# Shaping a minibinder for bacterial 8-oxo-dGTP diphosphatase

How can a small helical protein grip a surface made largely of loops, where oily side chains lie among charged groups and exposed backbone? This site on bacterial 8-oxo-dGTP diphosphatase poses that problem for a 73-residue minibinder. All structures and outcomes here are computational estimates, and none has been measured.

Target sequence: MQSPDSDKKPHRHVTAGLIWKDGRVLISRRSKGTHLAGFWEFPGGKQQPGEDLGECLKREIREELGIEAKIGEHLLSVEHEYLKKTITLHVFTCTWVKGNPLALESQEIRWVAPHDLSSLPFPPPDRKVIHKLTEKTQGPAINRKA

Starting binder: SVEAALRQFSPEPRELARAILARFAGSPPYDLLAHYIETGEEPKLPPELRARLSEREADAYEMAIALIRPMRQ

In silico complex, binder last:
Amino acid sequence: MQSPDSDKKPHRHVTAGLIWKDGRVLISRRSKGTHLAGFWEFPGGKQQPGEDLGECLKREIREELGIEAKIGEHLLSVEHEYLKKTITLHVFTCTWVKGNPLALESQEIRWVAPHDLSSLPFPPPDRKVIHKLTEKTQGPAINRKA
Amino acid sequence: SVEAALRQFSPEPRELARAILARFAGSPPYDLLAHYIETGEEPKLPPELRARLSEREADAYEMAIALIRPMRQ
């Protein structure tokens, strides 16, 4: 039997939803008095053991924004290694079904075009998502589809 | 100076950077972050300093680095 070293970083899994309206995505600003207050983030939350990621995200969106959302495709996951932990952020498309979004657990919510997200303070995992959303991943197009 | 360099930041990143710096006042991370803000030279965190930081302190330090990097391109 092998004893592991005690220096392993915890690895935490978080969900995030991209809720679109008229080419803008919904973001929320962390509440005053909380850890890292004032930073922006995509709506979402921590996955609990045994919880389906889609069900988790739907619940978190309801709690944070007061809306019902349909959880769509898993778009990407980004990993970021912090000094004391590792975070994997699992990102889904979301369709706004019912309700009007409110800042129920945040200082503010805002609809922002992707190209304007880079000027706002986001945590590193969320910045990786923004980079992917705004990246010219196709390069110069050679007309690969109609 | 740090304040002169901070005035080049967009308002929200500026206020957050100032708040994080204040959290580290009188401790070694302050000097590393202030130097980064002033010069654009991204610091290396010495291993012994990293070991002494709590998770919350490490988070705040890393948020500051991520905040400064796009403003000091």

Each round mutates the best design so far. Residues belong to the binder unless marked as the target's.

## Round 1

What does L16R do in helix 2?

Result: Computed binding goes down sharply. L16 rests against target G38, F39 and P121, whereas the arginine variant has no reliable placement. This nonpolar patch probably cannot compensate a charge for losing its surrounding water.

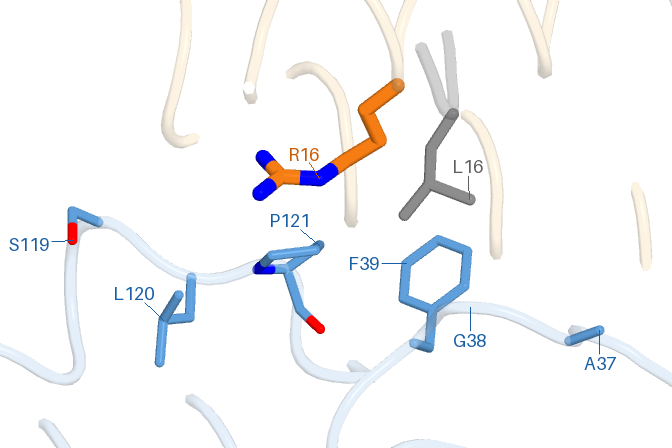
L16R overlaid on the earlier pose near target G38, F39 and P121, with the old side chain gray, the new one orange and target residues blue. Throughout, dashed lines are the polar contacts of just the one model drawn; a bond that most other predictions lack is treated as absent in the text.

## Round 2

How does lysine fare at the same position, in L16K?

Result: The modelled interface deteriorates badly, and the binder's position becomes uncertain. Lysine is slimmer than arginine but still brings a charge to where leucine meets target F39 and P121, likely at a similar cost.

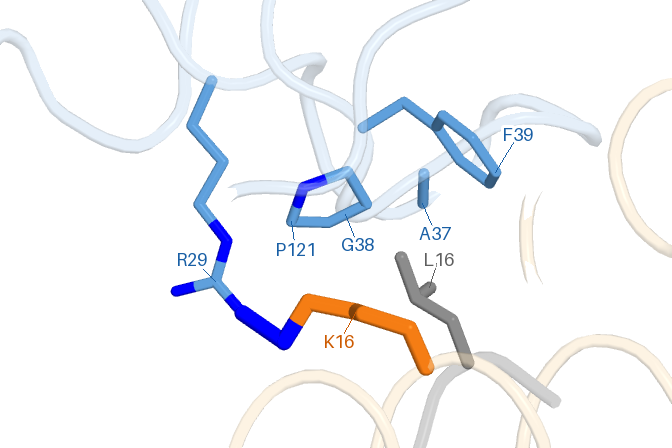
L16K beside target G38, F39 and P121.

## Round 3

What happens with L16R/L45I/A58G?

Result: The trio is expected to hurt greatly. Originally, loop residue L45 touches target L83, and A58 in helix 5 touches target L83 and K84. No dependable pose remains, but L16R does that alone, so the other mutations cannot be judged.

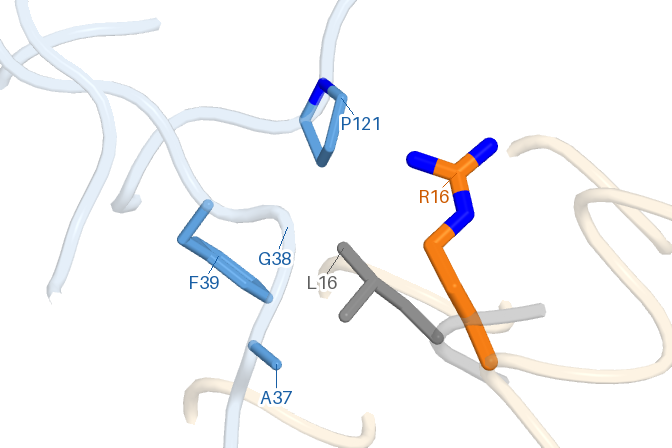
L16R with target A37, G38, F39 and P121.

## Round 4

What is the effect of L53G/E55Q?

Result: Computed binding falls steeply, with no clear docking arrangement. Loop residue L53 makes a backbone hydrogen bond to target K84, and E55 in helix 5 forms salt bridges with target R12 and K85. Glycine may loosen the loop, and glutamine removes the charge; either could matter.

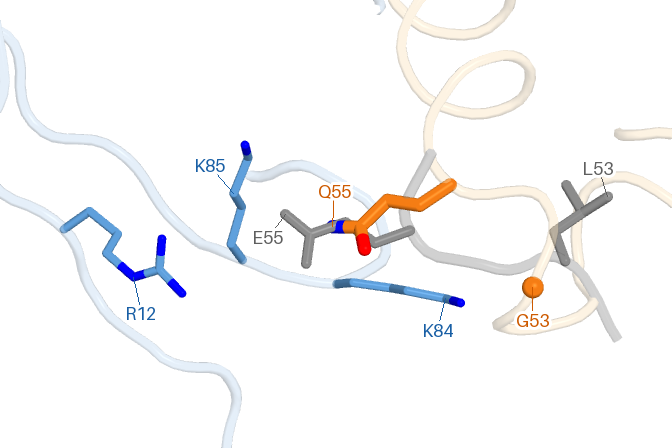
L53G/E55Q near target R12, K84 and K85.

## Round 5

How does A58F affect the design?

Result: The modelled interface deteriorates severely. Alanine's methyl group sits against target L83 and K84, and with phenylalanine the binder cannot be placed reliably. The ring probably needs more room than this spot offers.

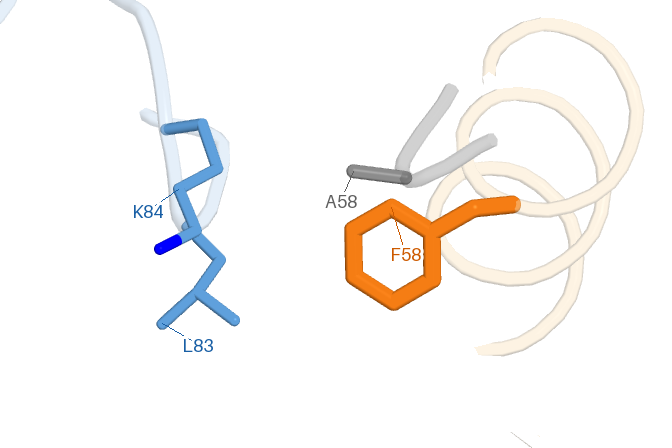
A58F beside target L83 and K84.

## Round 6

What follows from A51F/R56M/A66D?

Result: Computed binding goes far down, leaving the pose unresolved. Beforehand, A51 in helix 4 grazes target K84, while R56 and A66 in helix 5 meet target H35 and P124, respectively. A carboxylate against proline is a plausible penalty, though it is not tested alone.

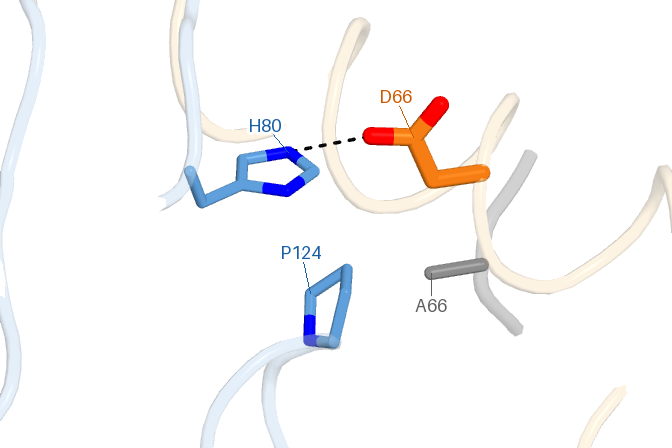
A66D near target H80 and P124.

## Round 7

What does L53F do in the loop?

Result: Computed binding is about level, so the starting design stays. Phenylalanine keeps the backbone hydrogen bond to target K84 and adds contact with target L83, without evident benefit.

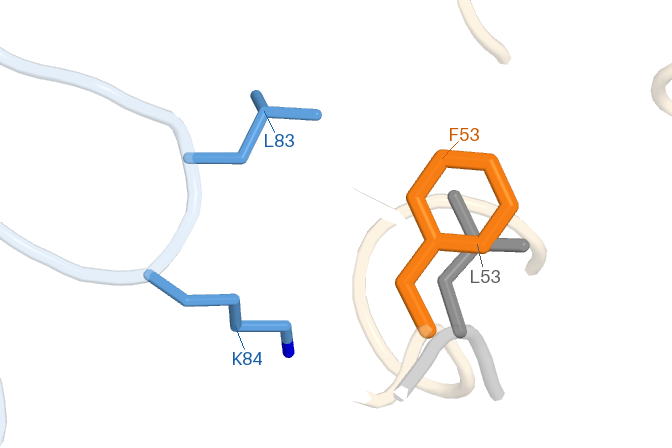
L53F with target L83 and K84.

## Round 8

How does L16T/E55R fare?

Result: The pair is expected to hurt substantially, and no trustworthy pose emerges. Threonine offers less nonpolar surface to target F39 and P121, while arginine reverses the charge facing target R12 and K85. Both may contribute.

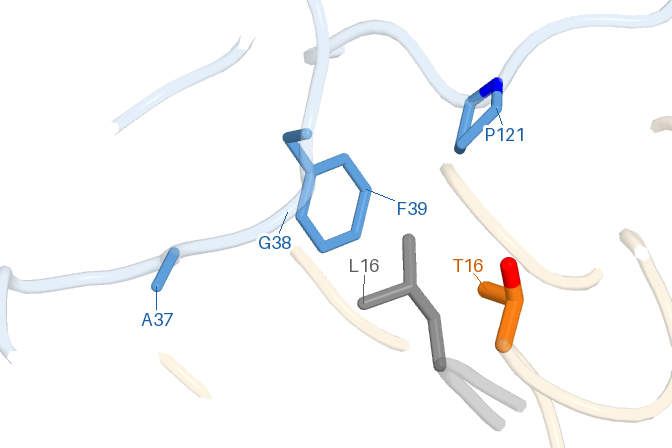
L16T overlaid on the earlier pose near target G38, F39 and P121.

## Round 9

What comes of E62D in helix 5?

Result: The modelled interface improves, and E62D is carried forward. Like glutamate, aspartate lies against target Y82 and L83 and hydrogen-bonds to the latter's backbone. Y61 now reaches target L83, while E55 loses its packing against target K84 and its salt bridge to target K85. The shorter acid may seat this target loop more snugly.

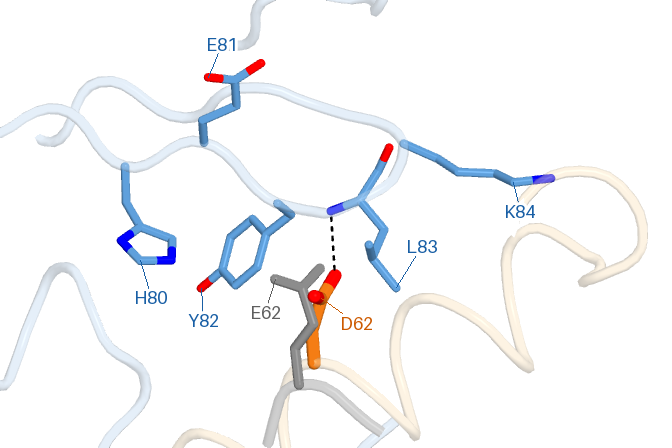
E62D beside target Y82, L83 and their neighbours.

## Round 10

What happens with R23K/L53K?

Result: Computed binding drops heavily. In helix 2, K23 settles against target H35, which R23 only brushed, and K53 keeps the backbone bond to target K84. D59 loses its hydrogen bond to target H35, but these modest changes do not clearly explain so large a drop.

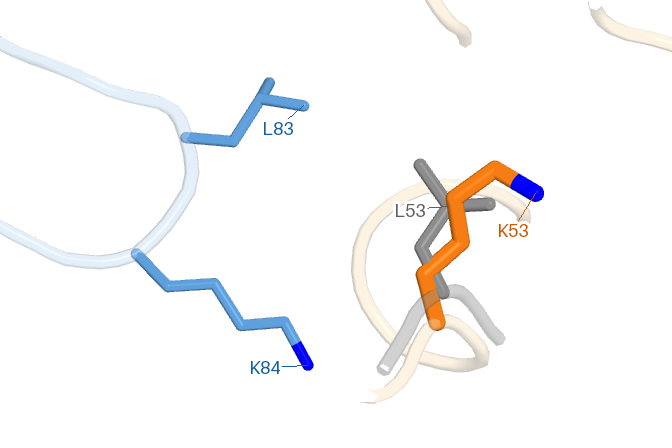
L53K near target L83 and K84.

## Round 11

How does the design respond to R50E/L67I/R72Y?

Result: Computed binding goes up, and all three mutations join E62D. Position 50 in helix 4 touches target L83 with either charge. In helix 5, I67 keeps leucine's contact with target F39 but not target P121, and position 72 has no lasting contact either way. Removing two arginines might suit the site's basic residues, but the contacts do not explain the gain.

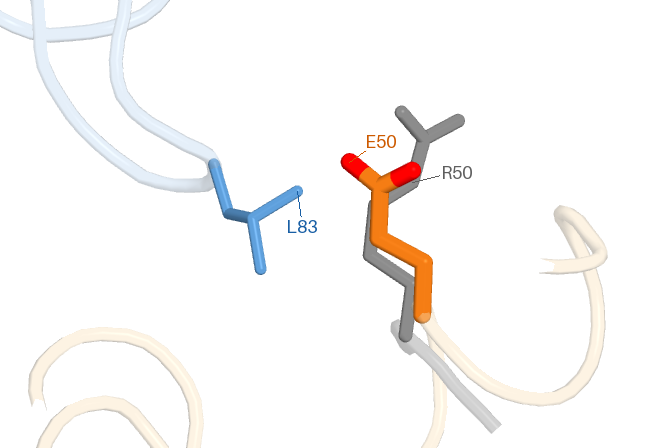
R50E beside target L83.

## Round 12

What is the effect of E12F/E50R/I67E?

Result: The modelled interface deteriorates drastically, with no reliable pose. E12 in helix 2 hydrogen-bonds to target W40 and forms a salt bridge with target R110, neither of which phenylalanine can do. I67E puts a charge by target F39, and E50R restores the arginine near target L83. Their effects cannot be separated.

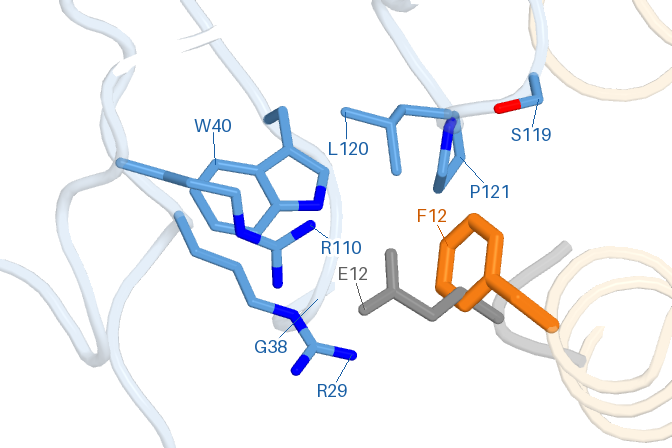
E12F overlaid on the earlier pose near target W40, R110 and P121.

## Round 13

What does R23M/L53Q/A58L do?

Result: It is expected to hurt greatly. The binder shifts, bringing M23 onto target F39 and M63 onto target P124. Positions 53 and 58 let go of the loop around target K84, and E12 loses target W40, R110 and P121. As with A58F, bulk at position 58 may be a cause.

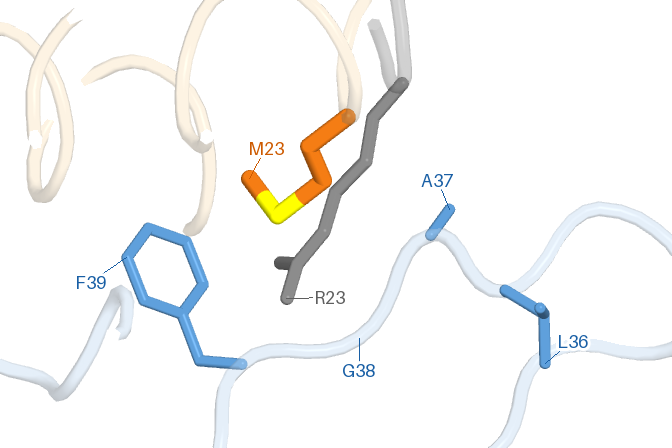
R23M near target L36 and F39, with the old binder overlaid on the new pose.

## Round 14

How does L16I/E55I/A66L fare?

Result: Computed binding goes down sharply, and the placement is uncertain. By now E55 only skims target R12 and K84, so suspicion falls more on the packed positions. Isoleucine changes the shape offered to target F39, and leucine may crowd target P124.

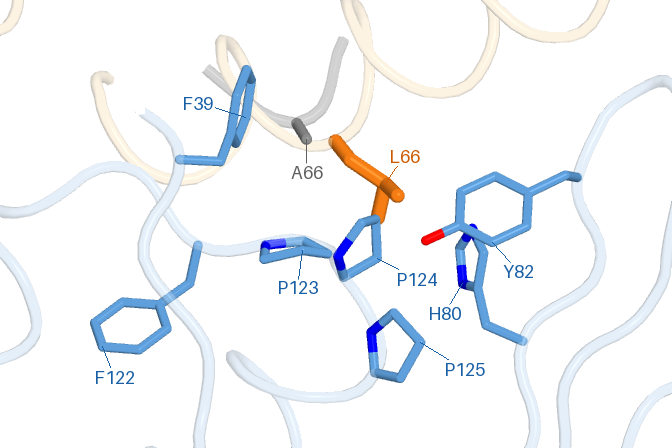
A66L overlaid on the earlier pose near target F39, Y82 and P124.

## Round 15

What follows from H35R in the binder's helix 3?

Result: The modelled interface deteriorates markedly. Neither side chain holds a contact with the target. Elsewhere A66 gains target F39, but E12 loses its salt bridge to target R110, P13 leaves target P121 and L16 leaves target F39. This suggests an indirect disturbance of helix 2.

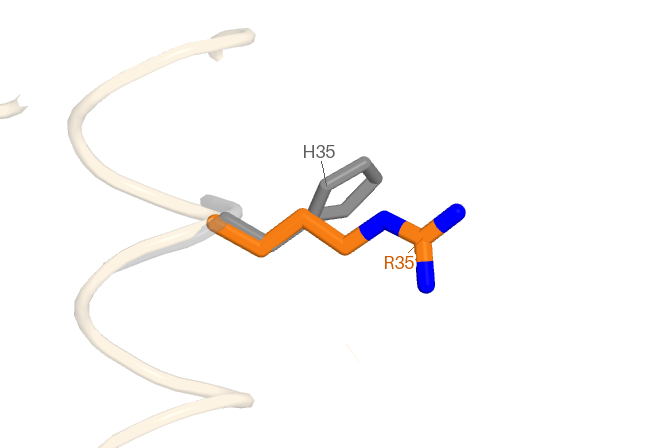
H35R with the old binder overlaid on the new pose and no target residue close enough to draw.

## Round 16

What happens with E12A/L45W/R56S?

Result: Computed binding plunges, and no convincing pose remains. Alanine cannot keep E12's bonds to target W40 and R110, and tryptophan adds bulk by target L83. Either seems a likelier cause than replacing R56, which now only grazes target H35.

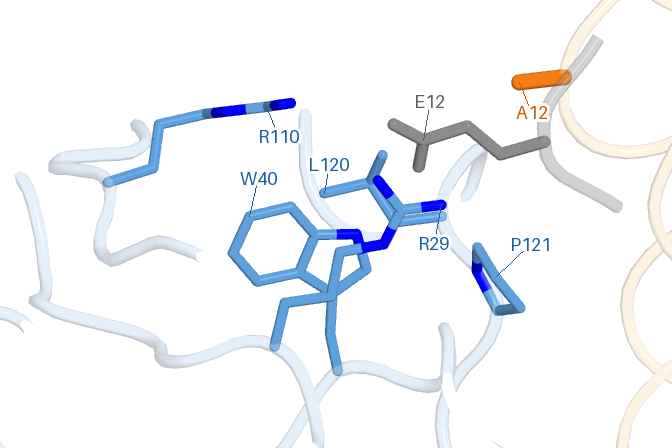
E12A overlaid on the earlier pose near target W40, R110 and P121.

## Round 17

What comes of L16A/E41K/D62E?

Result: Computed binding goes down. A16 keeps target F39 but loses target G38 and P121, while loop position 41 makes no lasting contact. E62 retains aspartate's contacts, and E55 regains target K84 and K85. M63 gains target P124, but Y61 leaves target L83 and P70 leaves target R127. Undoing E62D and shrinking L16 may both cost something.

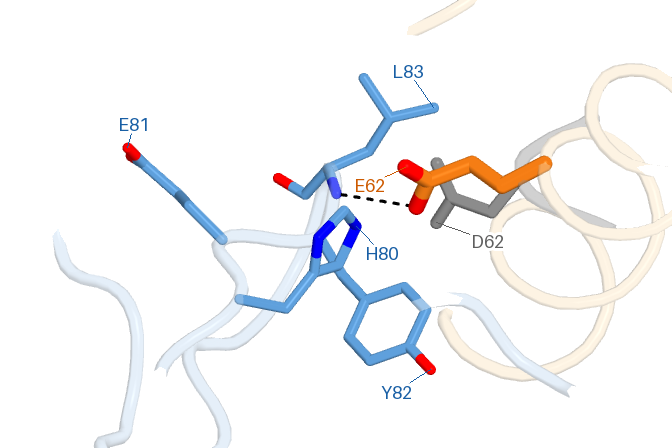
D62E beside target Y82 and L83.

## Round 18

What does A4R do in helix 1?

Result: The modelled interface is essentially unchanged, and the mutation is not kept. Neither residue engages the target, which probably explains the tolerance.

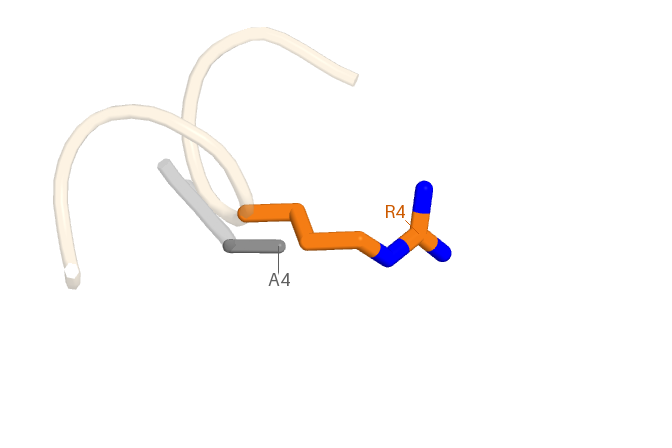
A4R, with no target residue near enough to draw.

## Round 19

What is the effect of M63A/M71R in helix 5?

Result: The pair is expected to help, and both are kept. M63 touches target L36, F39 and Y82, whereas alanine keeps only target F39. Position 71 has no stable contact before or after. S10 gains target S119 and A66 gains target F39, although L53's bond to target K84 and D59's salt bridge to target K85 disappear. A smaller residue may let the helix settle better, but neither mutation is tested alone.

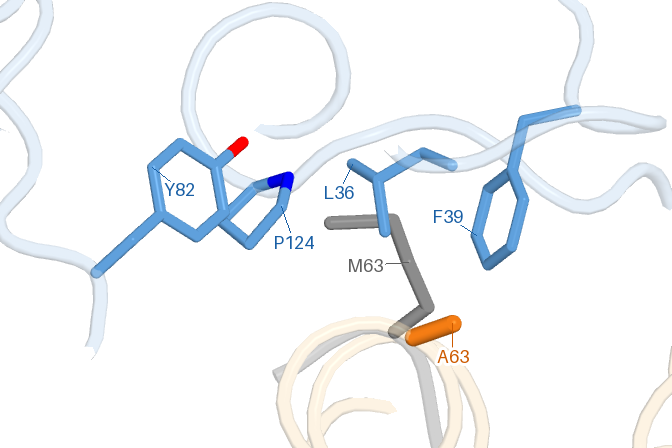
M63A among target L36, F39, Y82 and P124.

## Which design comes out best?

The overall best carries R50E/E62D/M63A/L67I/M71R/R72Y. Its computed binding is far above the start's, and its interface is predicted with confidence.

Final binder: SVEAALRQFSPEPRELARAILARFAGSPPYDLLAHYIETGEEPKLPPELEARLSEREADAYDAAIAIIRPRYQ

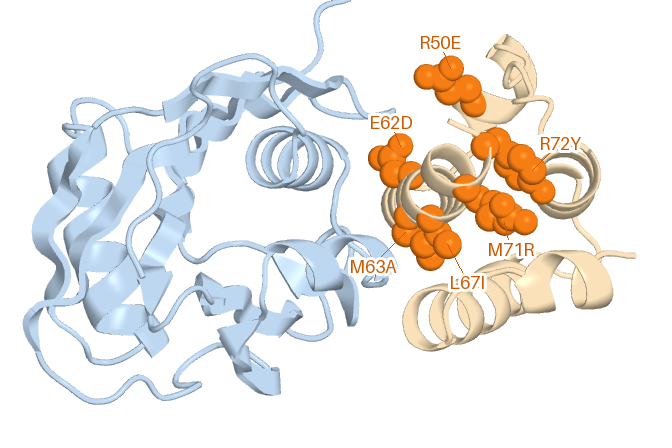
The final complex, with the target pale blue, the binder pale orange and side chains that differ from the start as orange spheres.

## What does this target want from a binder?

On helix 2, the predictions favor leucine at 16 to cover target G38, F39 and P121, and glutamate at 12 to pair with target W40 and R110.

Around target L83, they favor aspartate over glutamate at 62 for the backbone hydrogen bond, and a small alanine at 58, with L45, E50 and Y61 completing the packing. Against target F39, the favored design uses alanines at 63 and 66 and a nonpolar isoleucine at 67. The evidence for these three positions, and for 12, comes only from combined mutations.

The predictions argue most directly against a positive charge at 16, a large ring at 58 and arginine at binder position 35, even though that position lies outside the interface. More tentatively, they discourage removing the acid at 12, enlarging 66, or placing acids at 66 or 67.